Scientist: The target is competence protein ComGD from Lentilactobacillus farraginis: MLFLMAYLFLEGITFDWHAQTVAQTQLNILKNQPNKLKRICDKQTYNQIRKARQIKLSFTTDNQGGSGIAYYPAKINHSKYYGITLKINSEIPTKFTLVRIRYFGKH

The starting binder is a nanobody: EVQLVESGGGLVQAGGSLRLFCAASGFTLGNGPVAWLRQAPGKRREWVALIIHGGLADYADSVKDRFTISRDNAKNTVSLQMNSLKPEDTAIYFCARRISRGHRLWGQGTQVTVSS

Computed backbone of the complex, before any changes:
């Protein structure tokens, strides 16, 4: 009981940082797996990621999602906005899977 | 003191349209992010749309091309235009905005009911 309550408290504080870390890690892997990367990106986002020498993902808000997903507007390499969708696979412990990156708005 | 109030909900037949409004009082929405979410009976609250600075917007796949989020800074509001409504769009719709670190403000919601 007490240890579970402490876990849930700490996870609540670190939720967005944990999501960003997982998204960054999974994107670094997917950058070198073009077929899998195509499945989660629109064409413009795919081309941008494949072109870059390295990828730095920066979430710009707290979690905006719901219904078993986490959603973040983010910048990639300090440029333009992208919508990042993570599936929440488990809540105890919290686990995420990066499932979608979509170019945000006009360009 | 500070609050968000949703309005514009109602009963509409499938294929119809509604426009929802999210009005802020006690603070200015400005160019900060505002989200719309919805909760159908017996389900968890799901993300619908987000608007950020510059009028940039994104949508859940289930509503993309049917819903449009927009901002009116003069009226301190965000709106959600909902077209081609389906019975599965029936839900309580909420707007949400972070007002400080770790504190996300919600409205009380507006009911949208789409009859077949």
């Amino acid at each position: 009981m007490l240890f579970l309550m402490a876990y849930l408290f700490l996870e609540g504080i670190t939720f967005d940082w944990h999501a960003q870390t997982v998204a960054q890690t999974q994107l670094n892997i997917l950058k070198n797996q073009p077929n899998k990367l195509k499945r989660i990106c629109d064409k413009q986002t795919y081309n941008q990621i494949r072109k870059a020498r390295q990828i730095k993902l920066s979430f710009t808000t707290d979690n905006q999602g719901g219904s078993g997903i986490a959603y973040y507007p983010a910048k990639i390499n300090h440029s333009k906005y992208y919508g990042i969708t993570l599936k929440i696979n488990s809540e105890i412990p919290t686990k995420f899977t990066l499932v979608r990156i979509r170019y945000f708005g006009k360009h | 003191e500070v609050q968000l109030v949703e309005s514009g909900g109602g009963l509409v037949q499938a294929g119809g349209s509604l426009r929802l409004f999210c009005a802020a009082s006690g603070f200015t929405l400005g160019n900060g992010p505002v989200a719309w979410l919805r909760q159908a009976p017996g389900k968890r609250r799901e993300w619908v749309a987000l608007i950020i600075h510059g009028g940039l917007a994104d949508y859940a796949d289930s509503v993309k091309d049917r819903f449009t989020i927009s901002r009116d800074n003069a009226k301190n509001t965000v709106s959600l235009q909902m077209n081609s409504l389906k019975p599965e769009d029936t839900a309580i719709y909420f707007c949400a905005r972070r007002i400080s670190r770790g504190h996300r403000l919600w409205g009380q919601g507006t009911q949208v009911t789409v009859s077949s």

Where do they meet?

Colleague: With each chain numbered sequentially, the nanobody's CDR2 covers the target's Y71, P73, Y81 and F104, a largely aromatic strand surface beside R100 and R102. Framework and CDR3 residues meet the target's T60 to S67 loop, with helical L8, F9 and I13 nearby. All structures and outcomes here are computed, with no experimental confirmation.

Scientist: The first round swaps L50I+I52K+H53Y into the nanobody. L50 rests on target Q64, Y71 and P73, I52 on P73, Y81 and F104, and H53 hydrogen-bonds to Y81. Does it gain or lose predicted affinity?

Colleague: It loses a great deal, and no reliable pose emerges. Burying a charged lysine among those rings is probably costly, though the three swaps can't be separated.

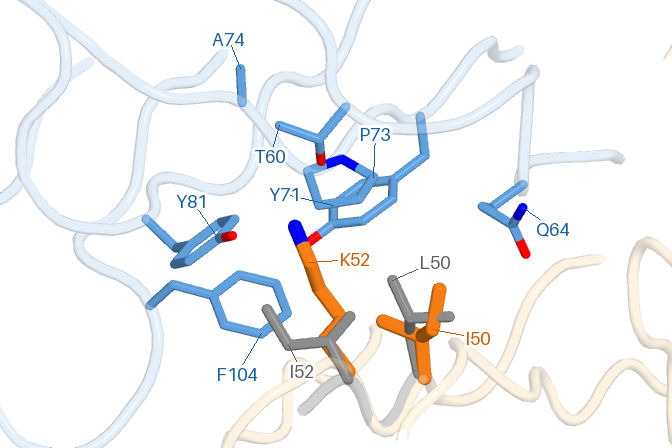
I52K and L50I overlaid on the earlier pose near target Y71, P73, Y81 and F104, with old side chains gray, new ones orange and target residues blue. In every panel, a dashed line is a polar contact in that particular model; the description keeps to bonds found in a majority of the models.

Scientist: Next is L56F+R104F. L56 lies against target Y81 and F104, and the binder's R104 hydrogen-bonds to target Q64. Does that make a better binder?

Colleague: No, a much worse one by prediction, with no trustworthy placement. One phenylalanine may crowd the target's rings, and the other cannot make arginine's side-chain hydrogen bond.

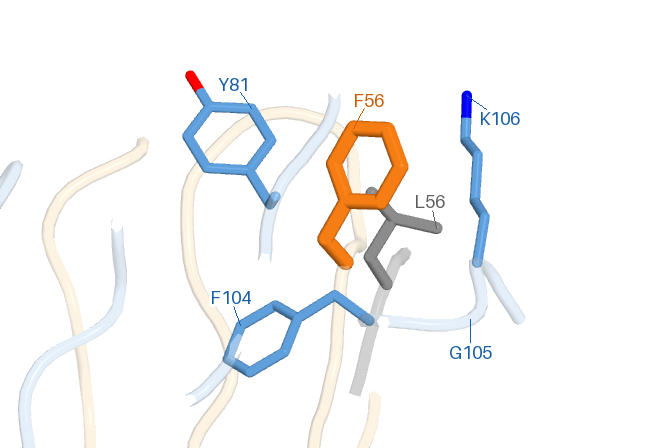
L56F beside target Y81, F104, G105 and K106.

Scientist: In L50V+D58E, L50 changes again, along with D58, which hydrogen-bonds to target Y71, touches F104 and salt-bridges R102. What's the expected outcome?

Colleague: Likely severely impaired, and the pose is uncertain. Glutamate keeps the charge but reaches farther, which may fit poorly, while valine shortens the side chain at 50. Either could matter.

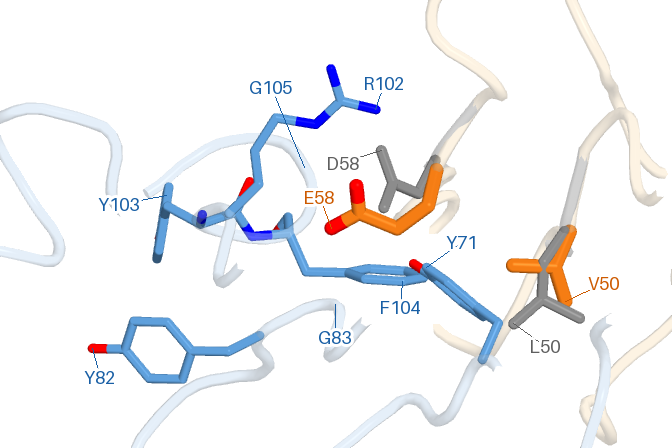
D58E and L50V overlaid on the earlier pose near target Y71, R102 and F104.

Scientist: Take L50R+Y59W. L50 has its same partners, and Y59's backbone hydrogen-bonds to target R102. Is it an improvement?

Colleague: No, a big predicted step backward, without a dependable complex. A long, charged arginine seems ill suited to the space by target Y71 and P73, although tryptophan's bulk could contribute.

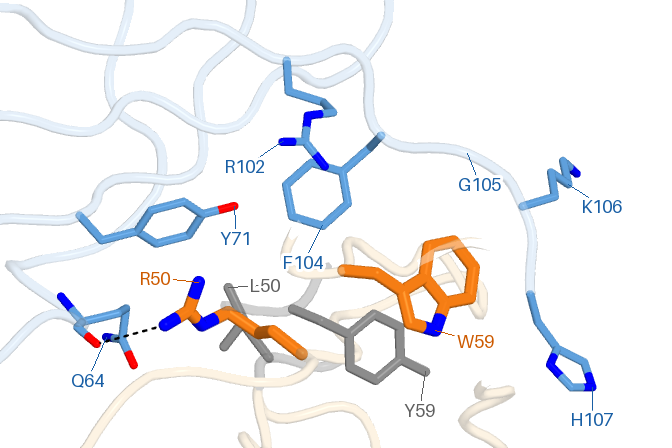
L50R and Y59W near target Q64, Y71, R102 and H107.

Scientist: Y59H+R98A alters that same tyrosine, plus R98, which leans on target D62. Before I order it, does it hurt binding?

Colleague: No, it's modelled as essentially neutral, so the baseline stays. H59 rests on target H107, A98 only grazes D62, and binder R44 loses its salt bridge to target E91. Neither original side chain looks essential.

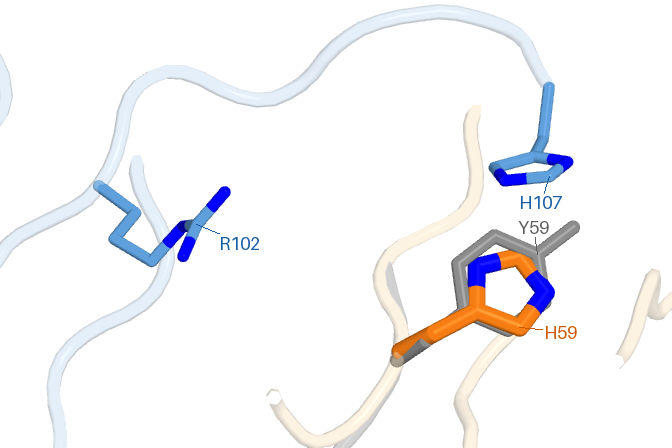
Y59H beside target R102 and H107.

Scientist: And R98E alone, reversing the charge against target D62: upgrade or downgrade?

Colleague: A predicted upgrade, and it becomes the baseline. E98 still touches D62, now putting two negative charges close together. That would normally be unfavorable, so the contacts don't explain the gain.

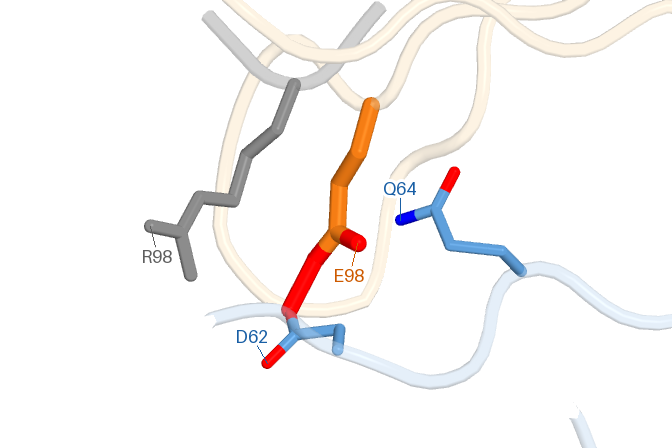
R98E beside target D62 and Q64.

Scientist: Now H53M+D58Y+R101I. H53 bonds to target Y81, D58 to target Y71, R100 and R102, and R101 just brushes target F9 and D62. Is affinity expected to rise or fall?

Colleague: To fall sharply, with no credible pose. Two polar contacts are replaced at once, and tyrosine may be too large at 58, but no single swap can be blamed.

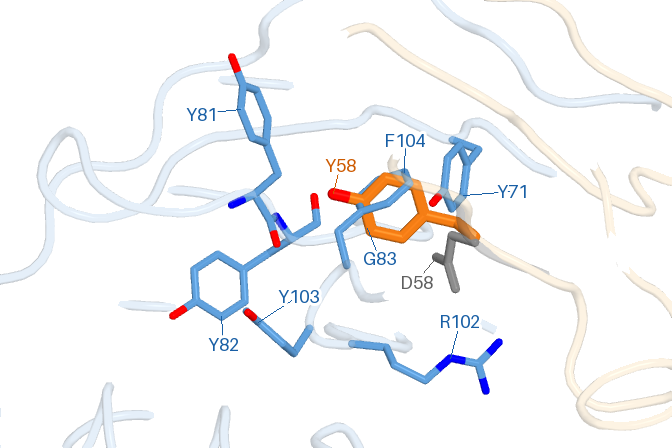
D58Y overlaid on the earlier pose near target Y71, R102 and F104.

Scientist: D58P+R101N replaces the same aspartate and the same loosely engaged arginine. Is that a better binder?

Colleague: No, it's predicted to be far worse, and its placement is unresolved. Proline removes the charge and constrains the backbone, while asparagine changes CDR3. This pair alone can't tell us which matters.

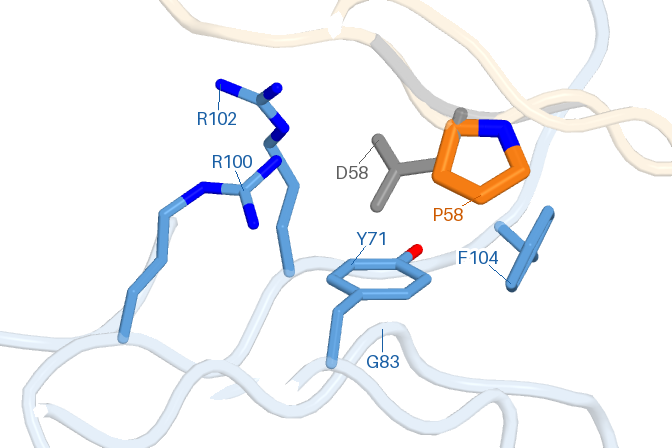
D58P overlaid on the earlier pose near target Y71, R100, R102 and F104.

Scientist: What should I expect from P33A+G54N+R101P? P33 sits on target T61, G54 has no lasting contact, and R101 skims target F9 and D62.

Colleague: Likely improved binding, and all three carry forward. A33 lightly touches target T61 and Q64, N54 grazes Y81, and P101 has no steady partner. Such faint contacts explain little. The swaps may instead act through loop shape.

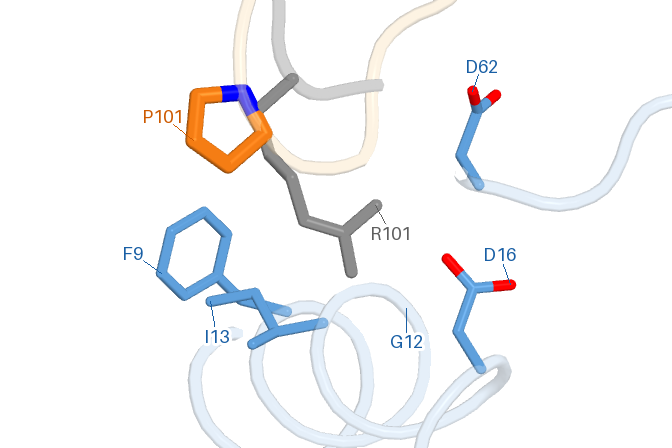
R101P near target F9, I13, D16 and D62.

Scientist: Then comes D58P+S100F. D58 now bonds to target Y71, R102, G105 and H107, while S100 makes no steady contact. Is it an improvement?

Colleague: Yes, a predicted improvement, and both join the baseline. P58 packs against target Y71 and F104, and the binder's F100 reaches helical M5, L8 and F9. Binder N54 also gains a hydrogen bond to target Y81. Nonpolar packing may outweigh the lost polar bonds. Since D58P also appears in the poor R101N pair, its surroundings evidently matter.

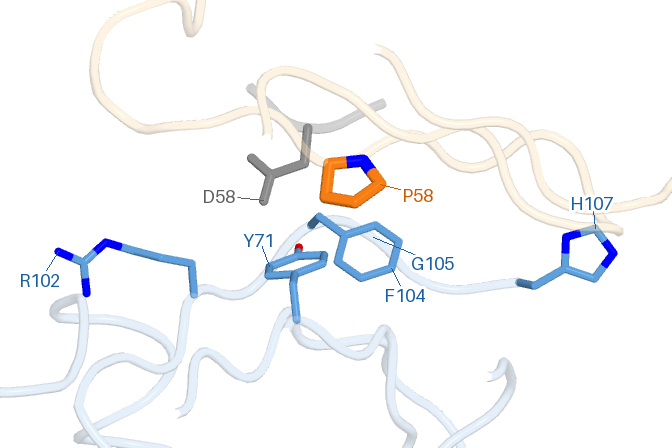
D58P among target Y71, R102, F104, G105 and H107.

Scientist: I52L+P58D changes I52, on target P73, Y81 and F104, and P58, on Y71 and F104. Would binding suffer?

Colleague: Yes, in the prediction it does. L52 keeps the same partners and D58 regains target Y71 and R102, but binder N54 loses its hold on target Y81 and H107. Restoring a salt bridge may come at the expense of the rest of CDR2.

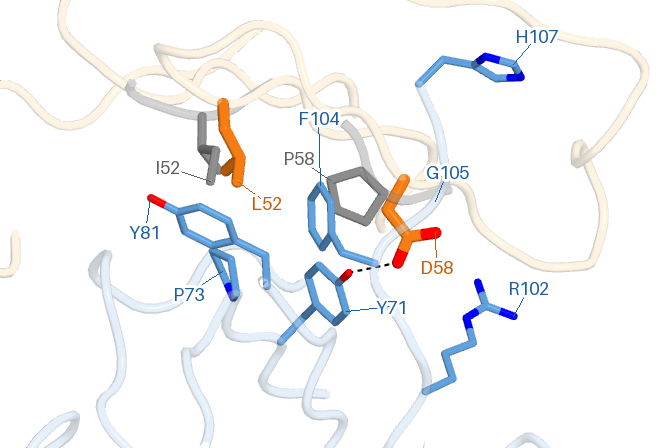
P58D and I52L near target Y71, P73, Y81, R102 and F104.

Scientist: A57Y+P58D pairs that reversion with a swap at A57, which scarcely touches target F104. Upgrade or downgrade?

Colleague: A large predicted downgrade. Y57 hydrogen-bonds to target G105 and H107, yet binder L56 loses target G105 and K106, and N54 loses H107. The tyrosine may displace its neighbors, so new bonds needn't mean a better fit.

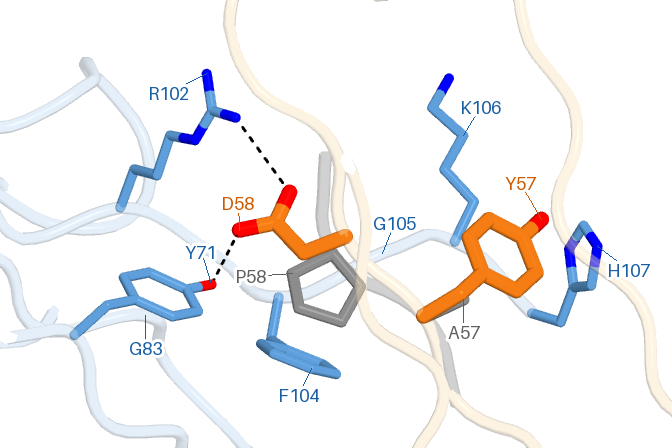
P58D and A57Y near target Y71, F104, G105 and H107.

Scientist: I52L+A57Y+P58D changes all three of those residues around target F104. Does it gain or lose affinity?

Colleague: It's predicted to lose heavily. D58 rebuilds its polar network and L52 keeps its partners, but Y57 only brushes target F104 and G105. The drop exceeds that of I52L+P58D, which points to the tyrosine as an added burden.

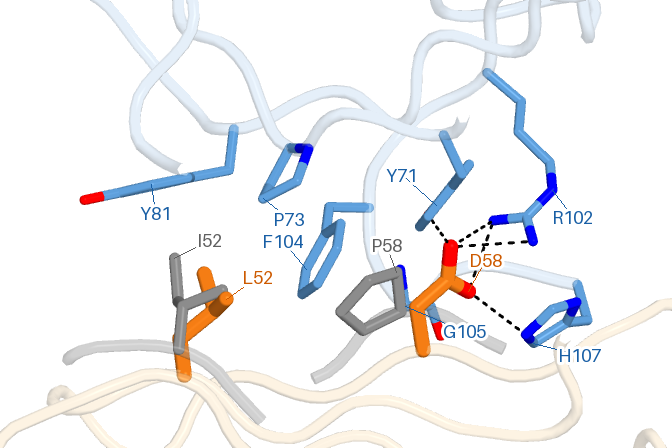
I52L and P58D near target Y71, P73, Y81, R102 and F104.

Scientist: Does I52L by itself, at the position on target P73, Y81 and F104, make a better binder?

Colleague: No, it's computed to be about the same, and isn't kept. Leucine, similar in size and equally nonpolar, covers the same three residues. That suggests P58D causes the loss in I52L+P58D, and that proline suits 58 in this baseline.

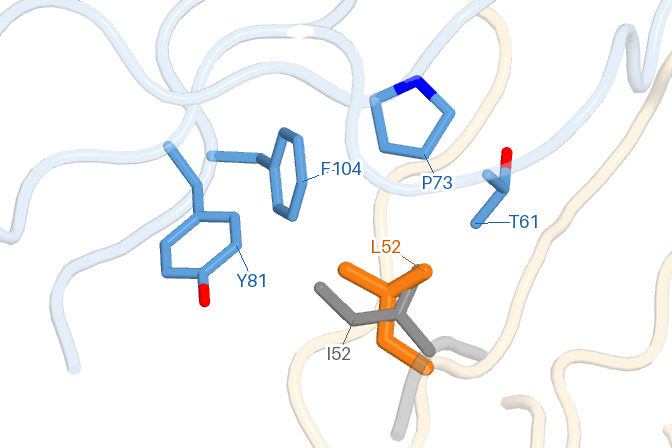
I52L among target T61, P73, Y81 and F104.

Scientist: Consider L50K+A57P+P58N. L50 touches target Q64, Y71 and P73, A57 grazes F104, and P58 lies on Y71 and F104. What's the forecast?

Colleague: Binding is likely much impaired, with no convincing pose. Lysine, like arginine earlier, brings charge into a largely nonpolar spot. Moving the proline could also distort CDR2, so the cause stays open.

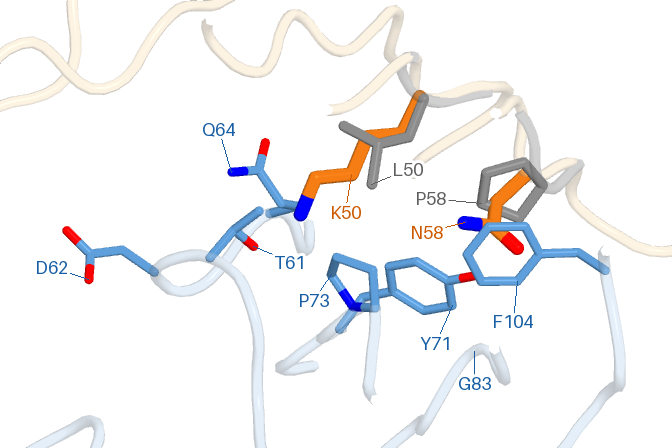
L50K and P58N overlaid on the earlier pose near target Q64, Y71, P73 and F104.

Scientist: I52L+A57Y leaves P58 in place, changing I52 on the aromatic patch and A57 at the edge of target F104. Is it an improvement?

Colleague: No, a major predicted setback, and the complex can't be placed reliably. Since I52L alone is neutral, A57Y is the likely cause. There may be little room for a large ring there.

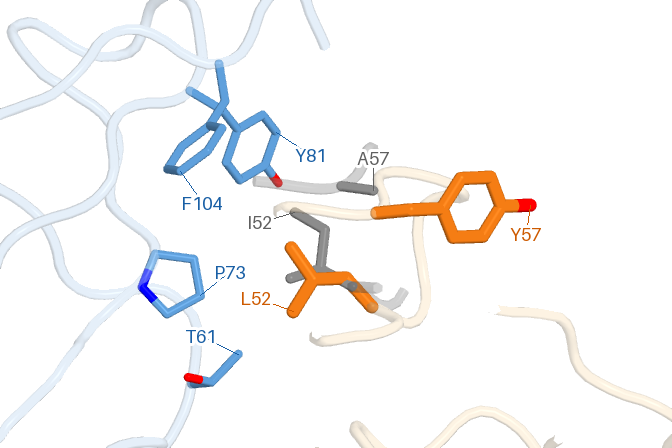
I52L and A57Y near target T61, P73, Y81 and F104.

Scientist: Now L50V+L56I+P101H. L50 keeps its usual partners, L56 covers target Y81 and F104 through K106, and P101 now rests on target F9. Does it hurt binding?

Colleague: No, it's predicted to be essentially neutral, and the baseline stands. V50 touches only target Q64, I56 keeps most of its contacts, and H101 hydrogen-bonds to the backbone of target I13, while binder F100 leaves the helix. Gains and losses may cancel. Valine is tolerable at 50 here, which casts some suspicion on D58E in their earlier pairing.

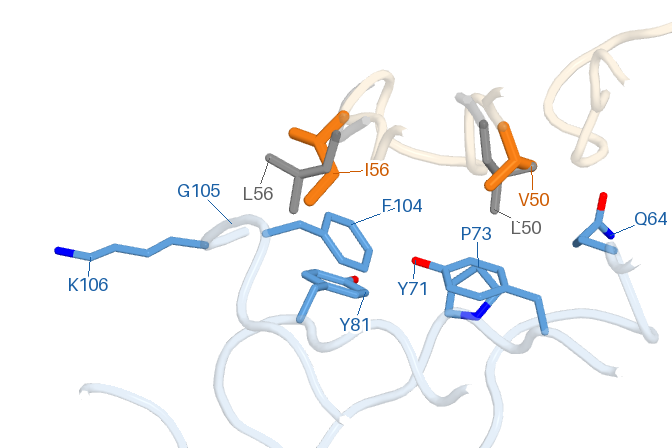
L56I and L50V near target Q64, Y71, Y81 and F104.

Scientist: L50P+I52L changes the two neighbors that share target P73 and between them cover Q64, Y71, Y81 and F104. Upgrade or downgrade?

Colleague: An upgrade in the prediction, and both carry forward. P50 touches only target Q64, while L52 adds T61 to its partners, though binder F100 loses target M5 and L8. With I52L neutral alone, the gain appears to need L50P. A compact proline may let the leucine settle toward the target's loop.

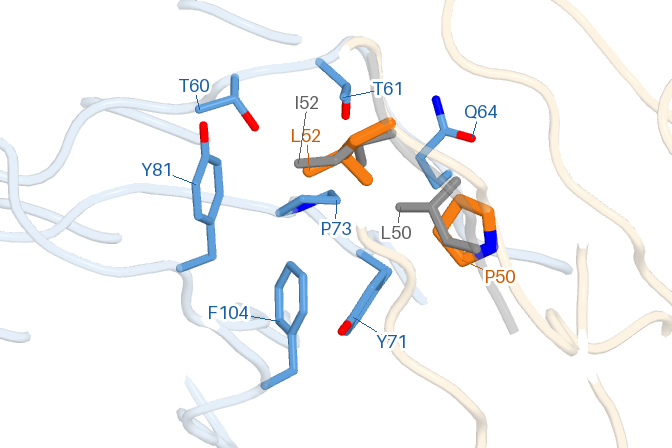
I52L and L50P near target T61, Q64, P73, Y81 and F104.

Scientist: Take L52F+E98D+R104N. L52 has those four partners, E98 sits near target D16 and D62, and binder R104 hydrogen-bonds to the backbone of target G65. Does it gain or lose affinity?

Colleague: It loses a lot of predicted affinity, leaving no well-defined pose. Phenylalanine may overfill the space at 52, and the shorter side chains at 98 and 104 may fall short of their partners.

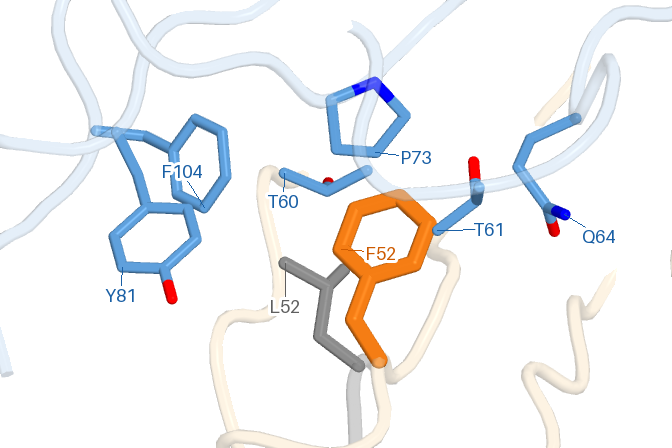
L52F overlaid on the earlier pose near target T61, P73, Y81 and F104.

Scientist: Which design comes out best overall?

Colleague: The one carrying P33A+L50P+I52L+G54N+D58P+R98E+S100F+R101P, with a confidently modelled interface and far better predicted binding than the start: EVQLVESGGGLVQAGGSLRLFCAASGFTLGNGAVAWLRQAPGKRREWVAPILHNGLAPYADSVKDRFTISRDNAKNTVSLQMNSLKPEDTAIYFCAREIFPGHRLWGQGTQVTVSS

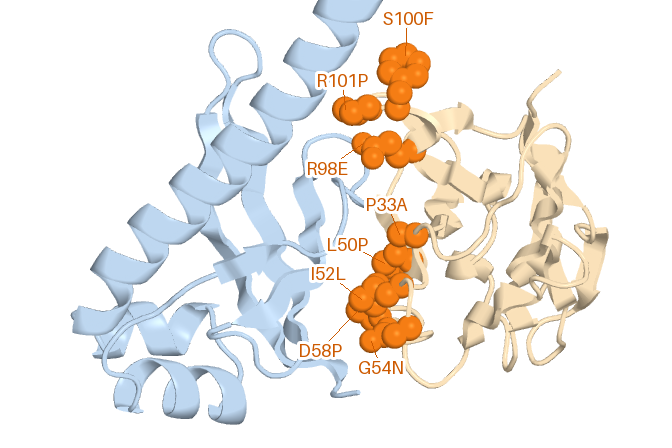
The whole final complex, with the target pale blue, the binder pale orange and side chains that differ from the start as orange spheres.

Scientist: So what does this target want from a binder?

Colleague: The predictions favor compact, nonpolar CDR2 side chains over the target's Y71, P73, Y81 and F104. That means proline at binder positions 50 and 58, leucine or isoleucine at 52 and 56, and a small residue at 57, with N54 hydrogen-bonding to target Y81.

Around that core, binder R44, R45 and W47 hold the target's G65 to S67 stretch, and D61 pairs with target R100 and R102, though none of these four is varied. In CDR3, P101 and H103 meet the target helix, and R104 bonds to target G65. Glutamate is favored at 98 for unclear reasons, and F100's helix contacts don't persist.

The predictions argue most clearly against tyrosine at 57 and against returning to aspartate at 58. Positive charge at 50 or 52, aromatic rings at 52, 56 or 58, and replacing binder R104 also look risky, but that evidence comes only from combined swaps.